# Replacements in an antibody Fv against a plant RRM domain

The target is the RRM domain of Arabidopsis thaliana polypyrimidine tract-binding protein homolog 2.

Target sequence: KVLHLRNLPWECTEEELIELGKPFGTVVNTKCNVGANRNQAFIEFEDLNQAIQMISYYASSSEPAQVRGKTVYLQYSNR

Starting Fv, numbered sequentially along each chain: VH: QVQLVQSGAEVKKPGASVKVSCKAFGYTFTYYNIHWVRQAPGQGLEWVGWISTYVGKTNYAQKFQGRVTMTRDTSISTAYMELSRLRSDDTAVYYCARVNQDNGSLDIWGQGTMVTVSS VL: DIQMTQSPSSVSASVGDRVTIACRASESIENLLNWYQQRPGKAPQLLIYAASNLQSGVPSRFSGSGSGTDFTLTINSLQPEDFATYYCQQIYDKSYTFGGGTKLEIK

This is the structural model for those sequences.
Amino acid sequence: KVLHLRNLPWECTEEELIELGKPFGTVVNTKCNVGANRNQAFIEFEDLNQAIQMISYYASSSEPAQVRGKTVYLQYSNR
Amino acid sequence: QVQLVQSGAEVKKPGASVKVSCKAFGYTFTYYNIHWVRQAPGQGLEWVGWISTYVGKTNYAQKFQGRVTMTRDTSISTAYMELSRLRSDDTAVYYCARVNQDNGSLDIWGQGTMVTVSS
Amino acid sequence: DIQMTQSPSSVSASVGDRVTIACRASESIENLLNWYQQRPGKAPQLLIYAASNLQSGVPSRFSGSGSGTDFTLTINSLQPEDFATYYCQQIYDKSYTFGGGTKLEIK
Repeated sequence: KVLHLRNLPWECTEEELIELGKPFGTVVNTKCNVGANRNQAFIEFEDLNQAIQMISYYASSSEPAQVRGKTVYLQYSNR
Repeated sequence: QVQLVQSGAEVKKPGASVKVSCKAFGYTFTYYNIHWVRQAPGQGLEWVGWISTYVGKTNYAQKFQGRVTMTRDTSISTAYMELSRLRSDDTAVYYCARVNQDNGSLDIWGQGTMVTVSS
Repeated sequence: DIQMTQSPSSVSASVGDRVTIACRASESIENLLNWYQQRPGKAPQLLIYAASNLQSGVPSRFSGSGSGTDFTLTINSLQPEDFATYYCQQIYDKSYTFGGGTKLEIK
């Protein structure tokens, strides 16, 4: 129920991550500014189905996930 | 073309407040956070804080916590910094600067606003 | 807060000289260090980001190096327009601290 996000803009906020996940469920935890370039993050949903909905949506969508106009890439995390 | 234009110089008495504006031109305002940096006469650069232009979240230097408020109005692409309970050592040029969203550098700076605090 | 110490605080040099300015962090900041140039009476301008990357439009005589705690800015073949004060800035933690500056005087 944790997603790994990449290519985030500098100083991405938890509020921006919550807004990104909100259409798919309840975001219960976030961690920003991860990795050597501070452009990765993790979001945790309340349950697994919500994380699956987000991944599935963007896997089939013609519109990419974005924060501040930057395309954000998503994958499942074992965290 | 890409630029930040700041409000004009201010003269204030100790104990007053000042609000400096910073208007963005030539780029999408909400895509780039704004930092504020000040420089007292003859002195070095001092970081004051930043504001997320998209969500409005702020982060202030410890020295200014409780006296500084940063806001923005996305409808006019403008960021603001307000400093309260002014004292003579707040006399400085105040700069706004845009943060490069890929690397965190301050790549565009406003021209600066001189704030003079004198009794 | 992470302390940034610049040395020397000022330097005098002649046109054509090679000048090296140092910046030291009180703890490791990886490569998250920027350099700015400020000419008298002007706003600062970005020279170098991430320790060694030259900003677009900056002359190739400027270079940066270092990682961890020790960083240098080098100006090869100093020109009259390089008379300015130079600042380093760490962006590793939330304090975003600047160094105290190095004033370069050209004779």

All structures and binding changes here are computed predictions, not measurements.

## VH S52Y

Q: Would you expect VH S52Y to destabilise the binder–target complex?

A: Yes, it is likely much destabilised. VH S52 only grazes target T13, and with tyrosine there the Fv has no reliably predicted placement. The ring may lack room in this version of CDR-H2. The starting design remains the parent.

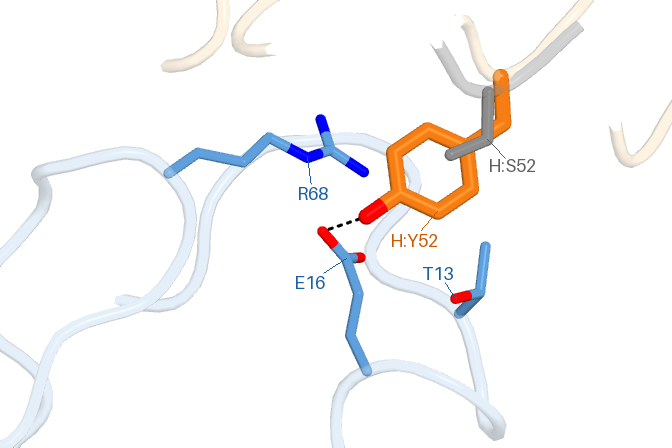
VH S52Y near target T13, E16 and R68, with the old side chain gray, the new one orange and target residues blue. Dashes in these pictures mark polar contacts in a single prediction; the text counts only contacts that most of the models share.

## VH W50H, VH Q101G, VL I91L

Q: Hypothetically, would these replacements make binding worse or better?

A: Far worse, by prediction. In the parent, VH W50 hydrogen-bonds to target E11, VH Q101 lies against target P9 and K70, and VL I91 touches target W10. The mutant's binding geometry is uncertain, and no single replacement can be blamed.

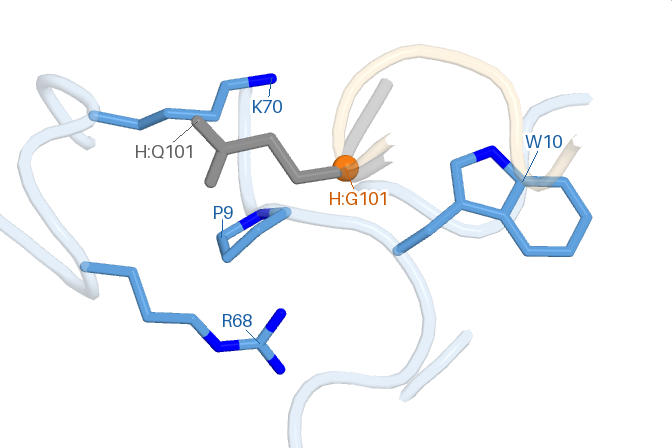
VH Q101G with target P9, W10, R68 and K70.

## VH N33Y, VH Q101I, VL I91S

Q: Does predicted binding survive these replacements intact?

A: No, it weakens greatly, and no dependable arrangement emerges. Possible costs include the hydrogen bond from VH N33 to target E11 and the nonpolar cover that VL I91 gives target W10.

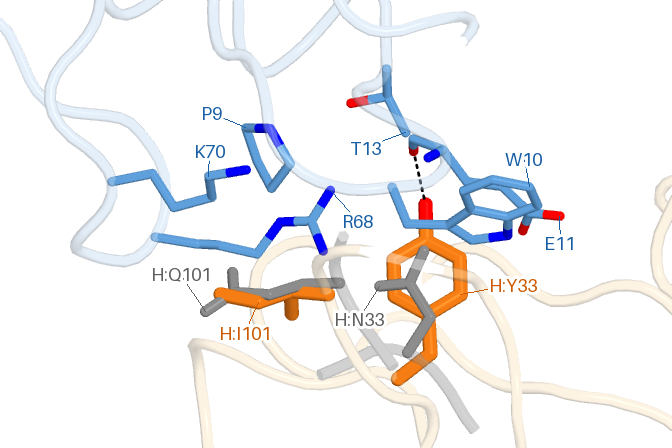
VH Q101I and N33Y with target P9, W10, E11, T13, R68 and K70.

## VH Y31H, VH Q101R, VL L32Y

Q: Would you expect these replacements to destabilise the complex?

A: No, it is likely stabilised, and this mutant becomes the parent. VH H31 rests on target R68 and G69 as the tyrosine did. VH R101 keeps the main-chain hydrogen bond with target W10, gives up target P9 and bonds to the backbone of target R68.

VL Y32 still covers target W10, but also reaches target R38 and hydrogen-bonds to the backbone of target A36. Target W10 gains a bond from VL Y96 and loses contact with VH V99. Longer side chains with polar tips plausibly help, though their contributions cannot be separated.

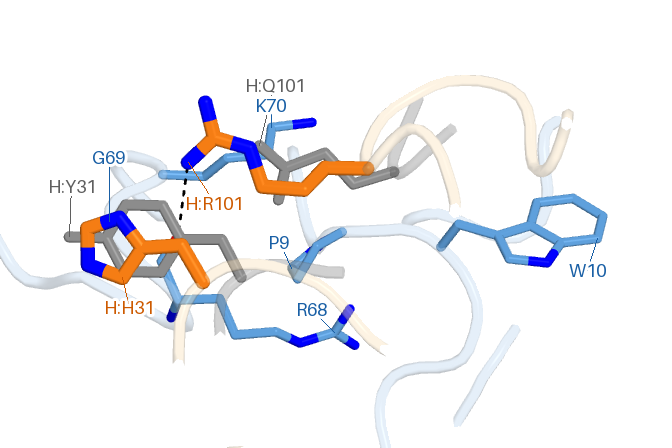
VH Q101R and Y31H with target P9, W10, R68, G69 and K70.

## VH Y32W, VH W50N, VH K57Y

Q: Would this mutant be expected to bind worse or better?

A: Far worse, in the prediction. VH Y57 stays against target T13 but cannot form the lysine's salt bridge to target E15, a likely cost. VH N50 still hydrogen-bonds to target E11 without the tryptophan's packing, and VH W32 merely brushes target R68. VL Y96 loses its bond to target W10.

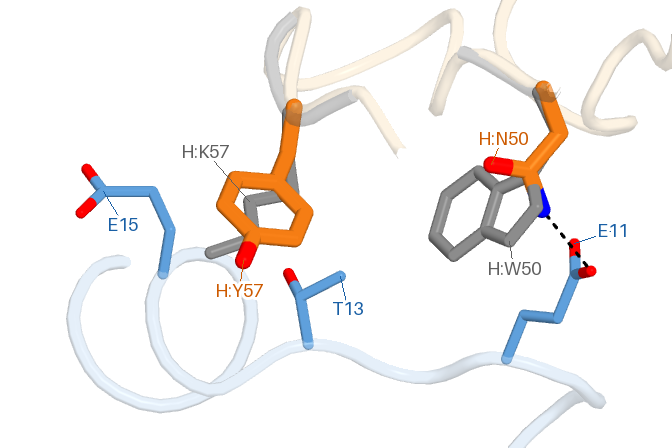
VH K57Y and W50N with target E11, T13 and E15.

## VH S52Y in the current parent

Q: Does this parent's predicted binding survive VH S52Y intact?

A: No, it weakens sharply. The serine only skims target E16, and the tyrosine mutant again cannot be placed with confidence. The replacements carried forward so far do not rescue it.

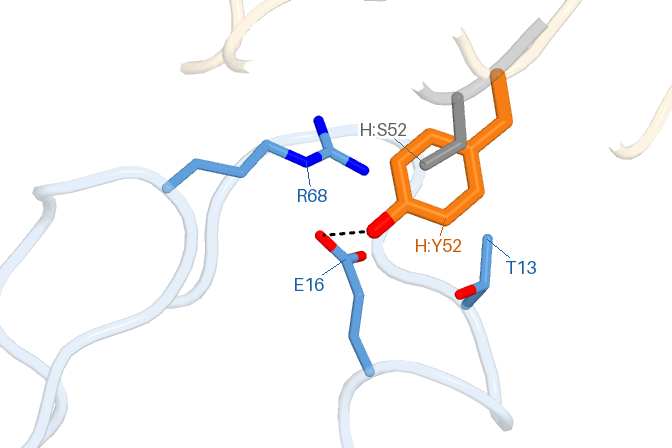
VH S52Y with target T13, E16 and R68.

## VH S52R, VH V55K, VH D102Y

Q: Would you expect this combination to destabilise the complex?

A: Yes, probably severely, and its geometry is unresolved. Positive charges near target E15 and E16 look attractive, but VH V55 already fits against those residues, and longer side chains may crowd them. VH D102Y also removes the charge that pairs with target K70.

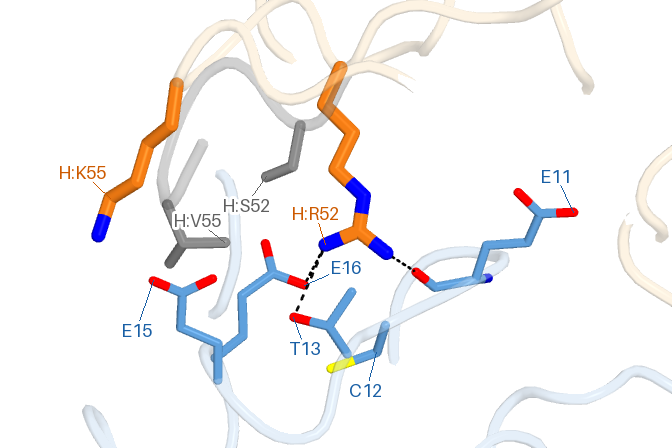
VH S52R and V55K with target E11, C12, T13, E15 and E16.

## VH S52Y, VH Y54S, VH N100H

Q: Hypothetically, would these replacements make binding worse or better?

A: Better, by prediction, so this mutant becomes the parent. VH Y52 now hydrogen-bonds to the backbone of target E11 and lies across target T13 and E16. VH S54 and H100, like their predecessors, make only marginal contact. VH D102 gains packing against target K70, while VH V55 leaves target E16, and VL Y32 and Y96 lose their bonds to target A36 and W10 respectively.

Since VH S52Y fails alone, it depends on a companion replacement. Shrinking nearby VH Y54 may make room for the ring, although VH N100H could also matter.

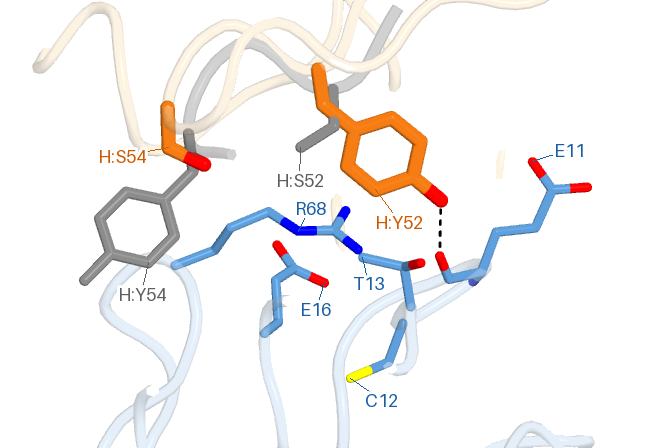
VH S52Y and Y54S with target E11, C12, T13, E16 and R68.

## VH Y52L, VH K57N, VH N103D

Q: Does modelled binding come through these replacements intact?

A: No, it weakens. VH L52 still contacts target T13 and E16 but has no hydroxyl for the backbone of target E11. VH N57 offers target E15 a neutral hydrogen bond in place of a salt bridge. Either loss could matter, while VH D103 remains at the fringe of target W10.

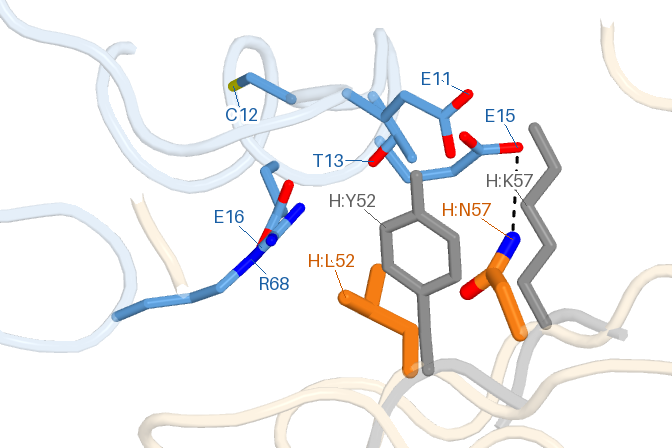
VH Y52L and K57N with target E11, T13, E15 and E16.

## VH H31Y, VH Y52S, VH R101Q

Q: Would you expect restoring these starting residues to destabilise the complex?

A: Yes, it is likely destabilised. VH Y31 and Q101 reproduce the parent's contacts, so suspicion falls on VH S52, which loses the bond to target E11 and scarcely reaches target T13 and E16. VH W50 re-engages target E11 and T13, but VH D102 loses packing against target K70, and VL Y32 loses a hydrogen bond to target R38.

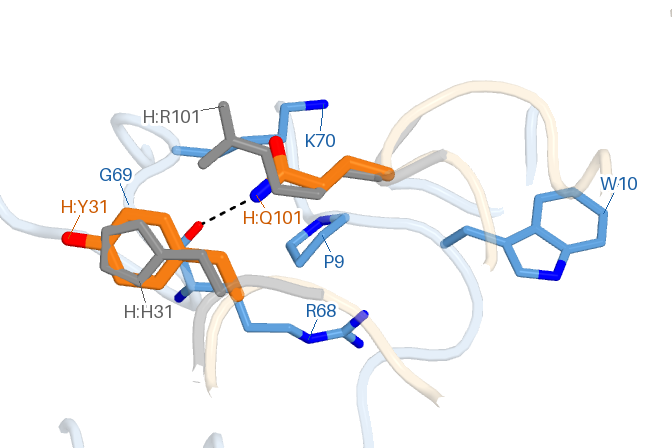
VH R101Q and H31Y with target P9, W10, R68, G69 and K70.

## VH K57R, VH D102T, VH N103R

Q: Would these replacements make predicted binding worse or better?

A: Far worse, with no trustworthy placement. VH R57 preserves the positive charge, but CDR-H3 loses the aspartate paired with target K70 and gains an arginine. A more positive loop may be unsuitable beside that lysine.

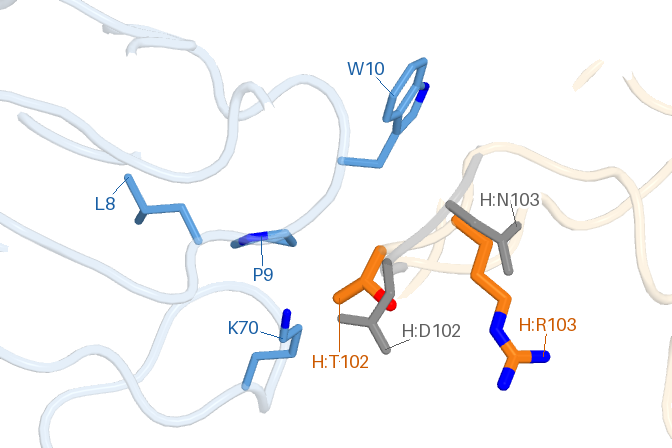
VH D102T and N103R, overlaid on the parent's pose, with target L8, P9, W10 and K70.

## VL Y96D

Q: Does predicted binding survive VL Y96D intact?

A: No, it weakens. The tyrosine touches and hydrogen-bonds to target E11, whereas aspartate makes no lasting contact. It is probably too short, and its charge is poorly matched to glutamate. New contacts from VH S54 and V55 to target E16 do not compensate.

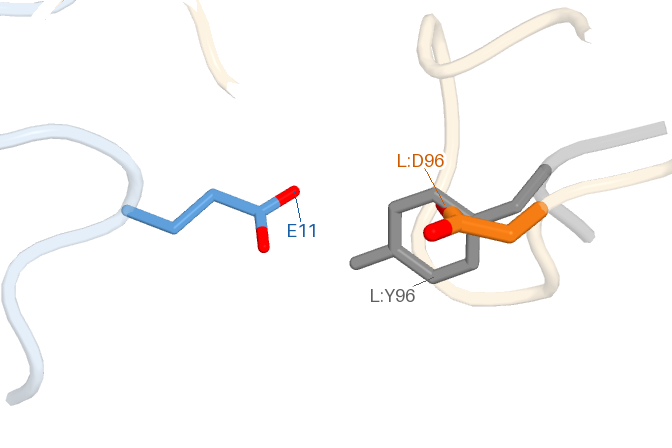
VL Y96D with target E11.

## VH N33Q, VH R101S, VH G104I

Q: Would you expect these replacements to destabilise the complex?

A: Yes, likely by a wide margin, leaving the binding mode uncertain. Serine lacks the reach of VH R101 toward target R68 and K70, and isoleucine adds bulk where VH G104 borders target W10. VH N33 hardly contacts the target in the parent, but its replacement cannot be cleared of blame.

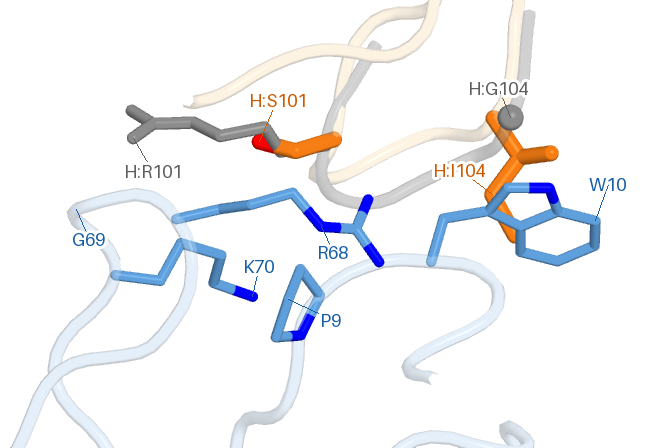
VH R101S and G104I, overlaid on the parent's pose, with target P9, W10, R68, G69 and K70.

## VH W50S

Q: Hypothetically, would VH W50S make binding worse or better?

A: Better, by prediction, and this mutant becomes the parent. By now VH W50 only grazes target E11, and serine makes no persistent contact, so direct contacts do not explain the gain. VH V55 does settle against target E15 and E16, suggesting that removing an underused ring lets CDR-H2 fit more closely.

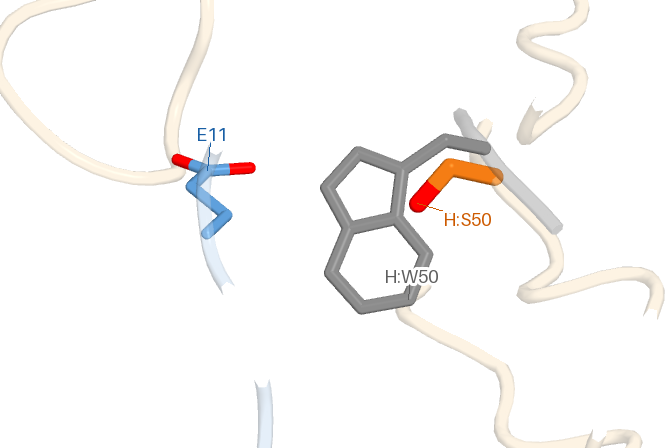
VH W50S with target E11.

## VH R101A, VH D102L, VH G104I

Q: Is binding expected to survive these replacements intact?

A: No, it is predicted to weaken greatly, and no convincing complex emerges. The mutant removes the arginine lying against target R68 and K70 and the aspartate paired with that lysine. VH I104 may also crowd target W10.

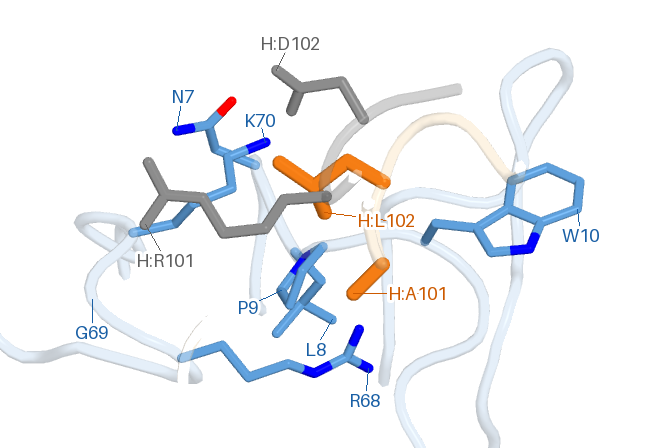
VH D102L and R101A, overlaid on the parent's pose, with target P9, W10, R68, G69 and K70.

## VH K57G, VH G104N, VL Y32R

Q: Would you expect this combination to destabilise the complex?

A: Yes, it is likely much destabilised. VH G57 forfeits the salt bridge to target E15. VL R32 still touches target W10 and bonds to the backbone of target A36, but puts positive charge beside target R38, which also loses packing from VL Y92. These costs apparently outweigh any benefit from the new contacts of VH N104 with target W10 and E11.

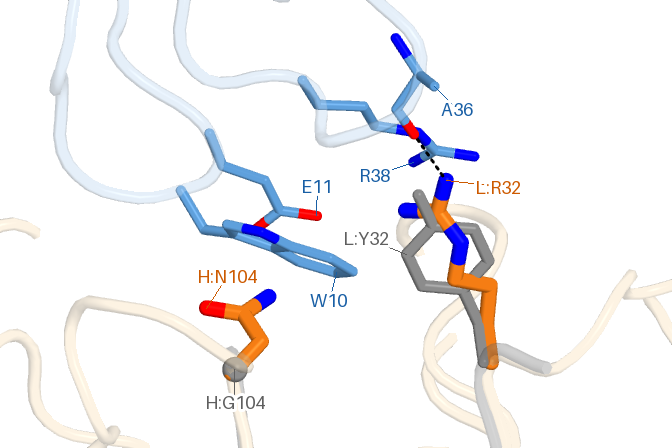
VL Y32R and VH G104N with target W10, E11, A36 and R38.

## VH G104E

Q: Would VH G104E make predicted binding worse or better?

A: Far worse. Where glycine just brushes target W10, glutamate presses against both it and target E11. VL Y96 loses its hold on target E11, and VL Y92 its packing against target R38. The new side chain probably displaces better interactions while bringing like charges together.

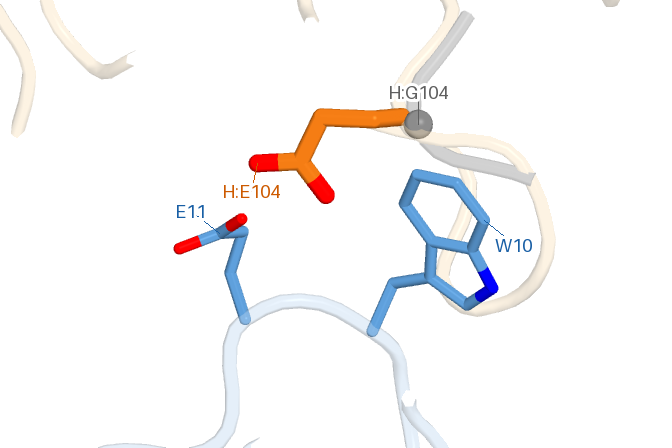
VH G104E with target W10 and E11.

## VL I91E

Q: Does predicted binding survive VL I91E intact?

A: No, it weakens greatly. Both side chains lie against target W10, so the contacts alone do not explain this. One possibility is the cost of stripping water from a carboxylate beside an aromatic ring.

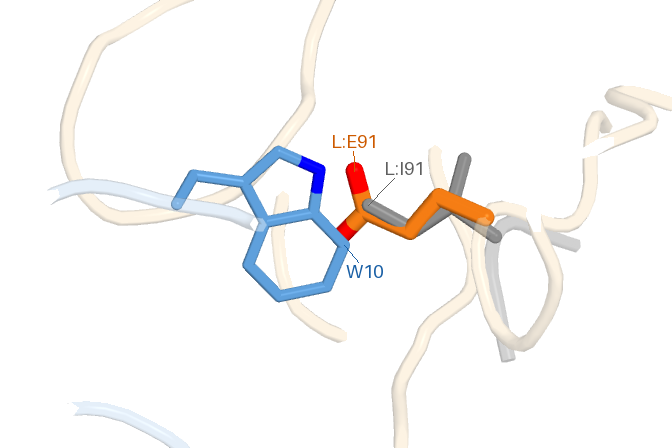
VL I91E with target W10.

## VH Y31H, W50S, S52Y, Y54S, N100H and Q101R with VL L32Y

These carried-forward replacements give the best design overall, which has a confidently modelled interface and is predicted to bind far better than the start.

Final sequence: VH: QVQLVQSGAEVKKPGASVKVSCKAFGYTFTHYNIHWVRQAPGQGLEWVGSIYTSVGKTNYAQKFQGRVTMTRDTSISTAYMELSRLRSDDTAVYYCARVHRDNGSLDIWGQGTMVTVSS VL: DIQMTQSPSSVSASVGDRVTIACRASESIENYLNWYQQRPGKAPQLLIYAASNLQSGVPSRFSGSGSGTDFTLTINSLQPEDFATYYCQQIYDKSYTFGGGTKLEIK

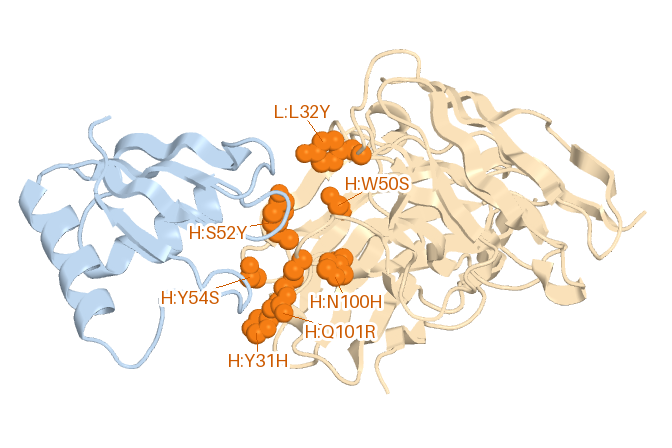
The whole final complex, with the target pale blue, the binder pale orange and side chains that differ from the start as orange spheres.

Around target W10, E11 and R38, the predictions favor uncharged packing and hydrogen bonding: a nonpolar VL I91, and tyrosines at VL 32, 92 and 96. Beside target R68, G69 and K70, they favor a ring at VH 31 and a long polar side chain at VH 101. The preferred designs also keep complementary charges, VH K57 for target E15 and VH D102 for target K70, although neither is tested alone.

Along target T13 and E16, the predictions favor tyrosine at VH 52 when it comes with VH S54 and H100, and in that setting a small residue at VH 50, with VH V55 supplying further packing. They argue against acidic side chains at VL 91, VL 96 and VH 104, and against adding VH Y52 by itself. More tentatively, they favor leaving VH 104 as glycine and keeping positive charge away from target R38 and K70.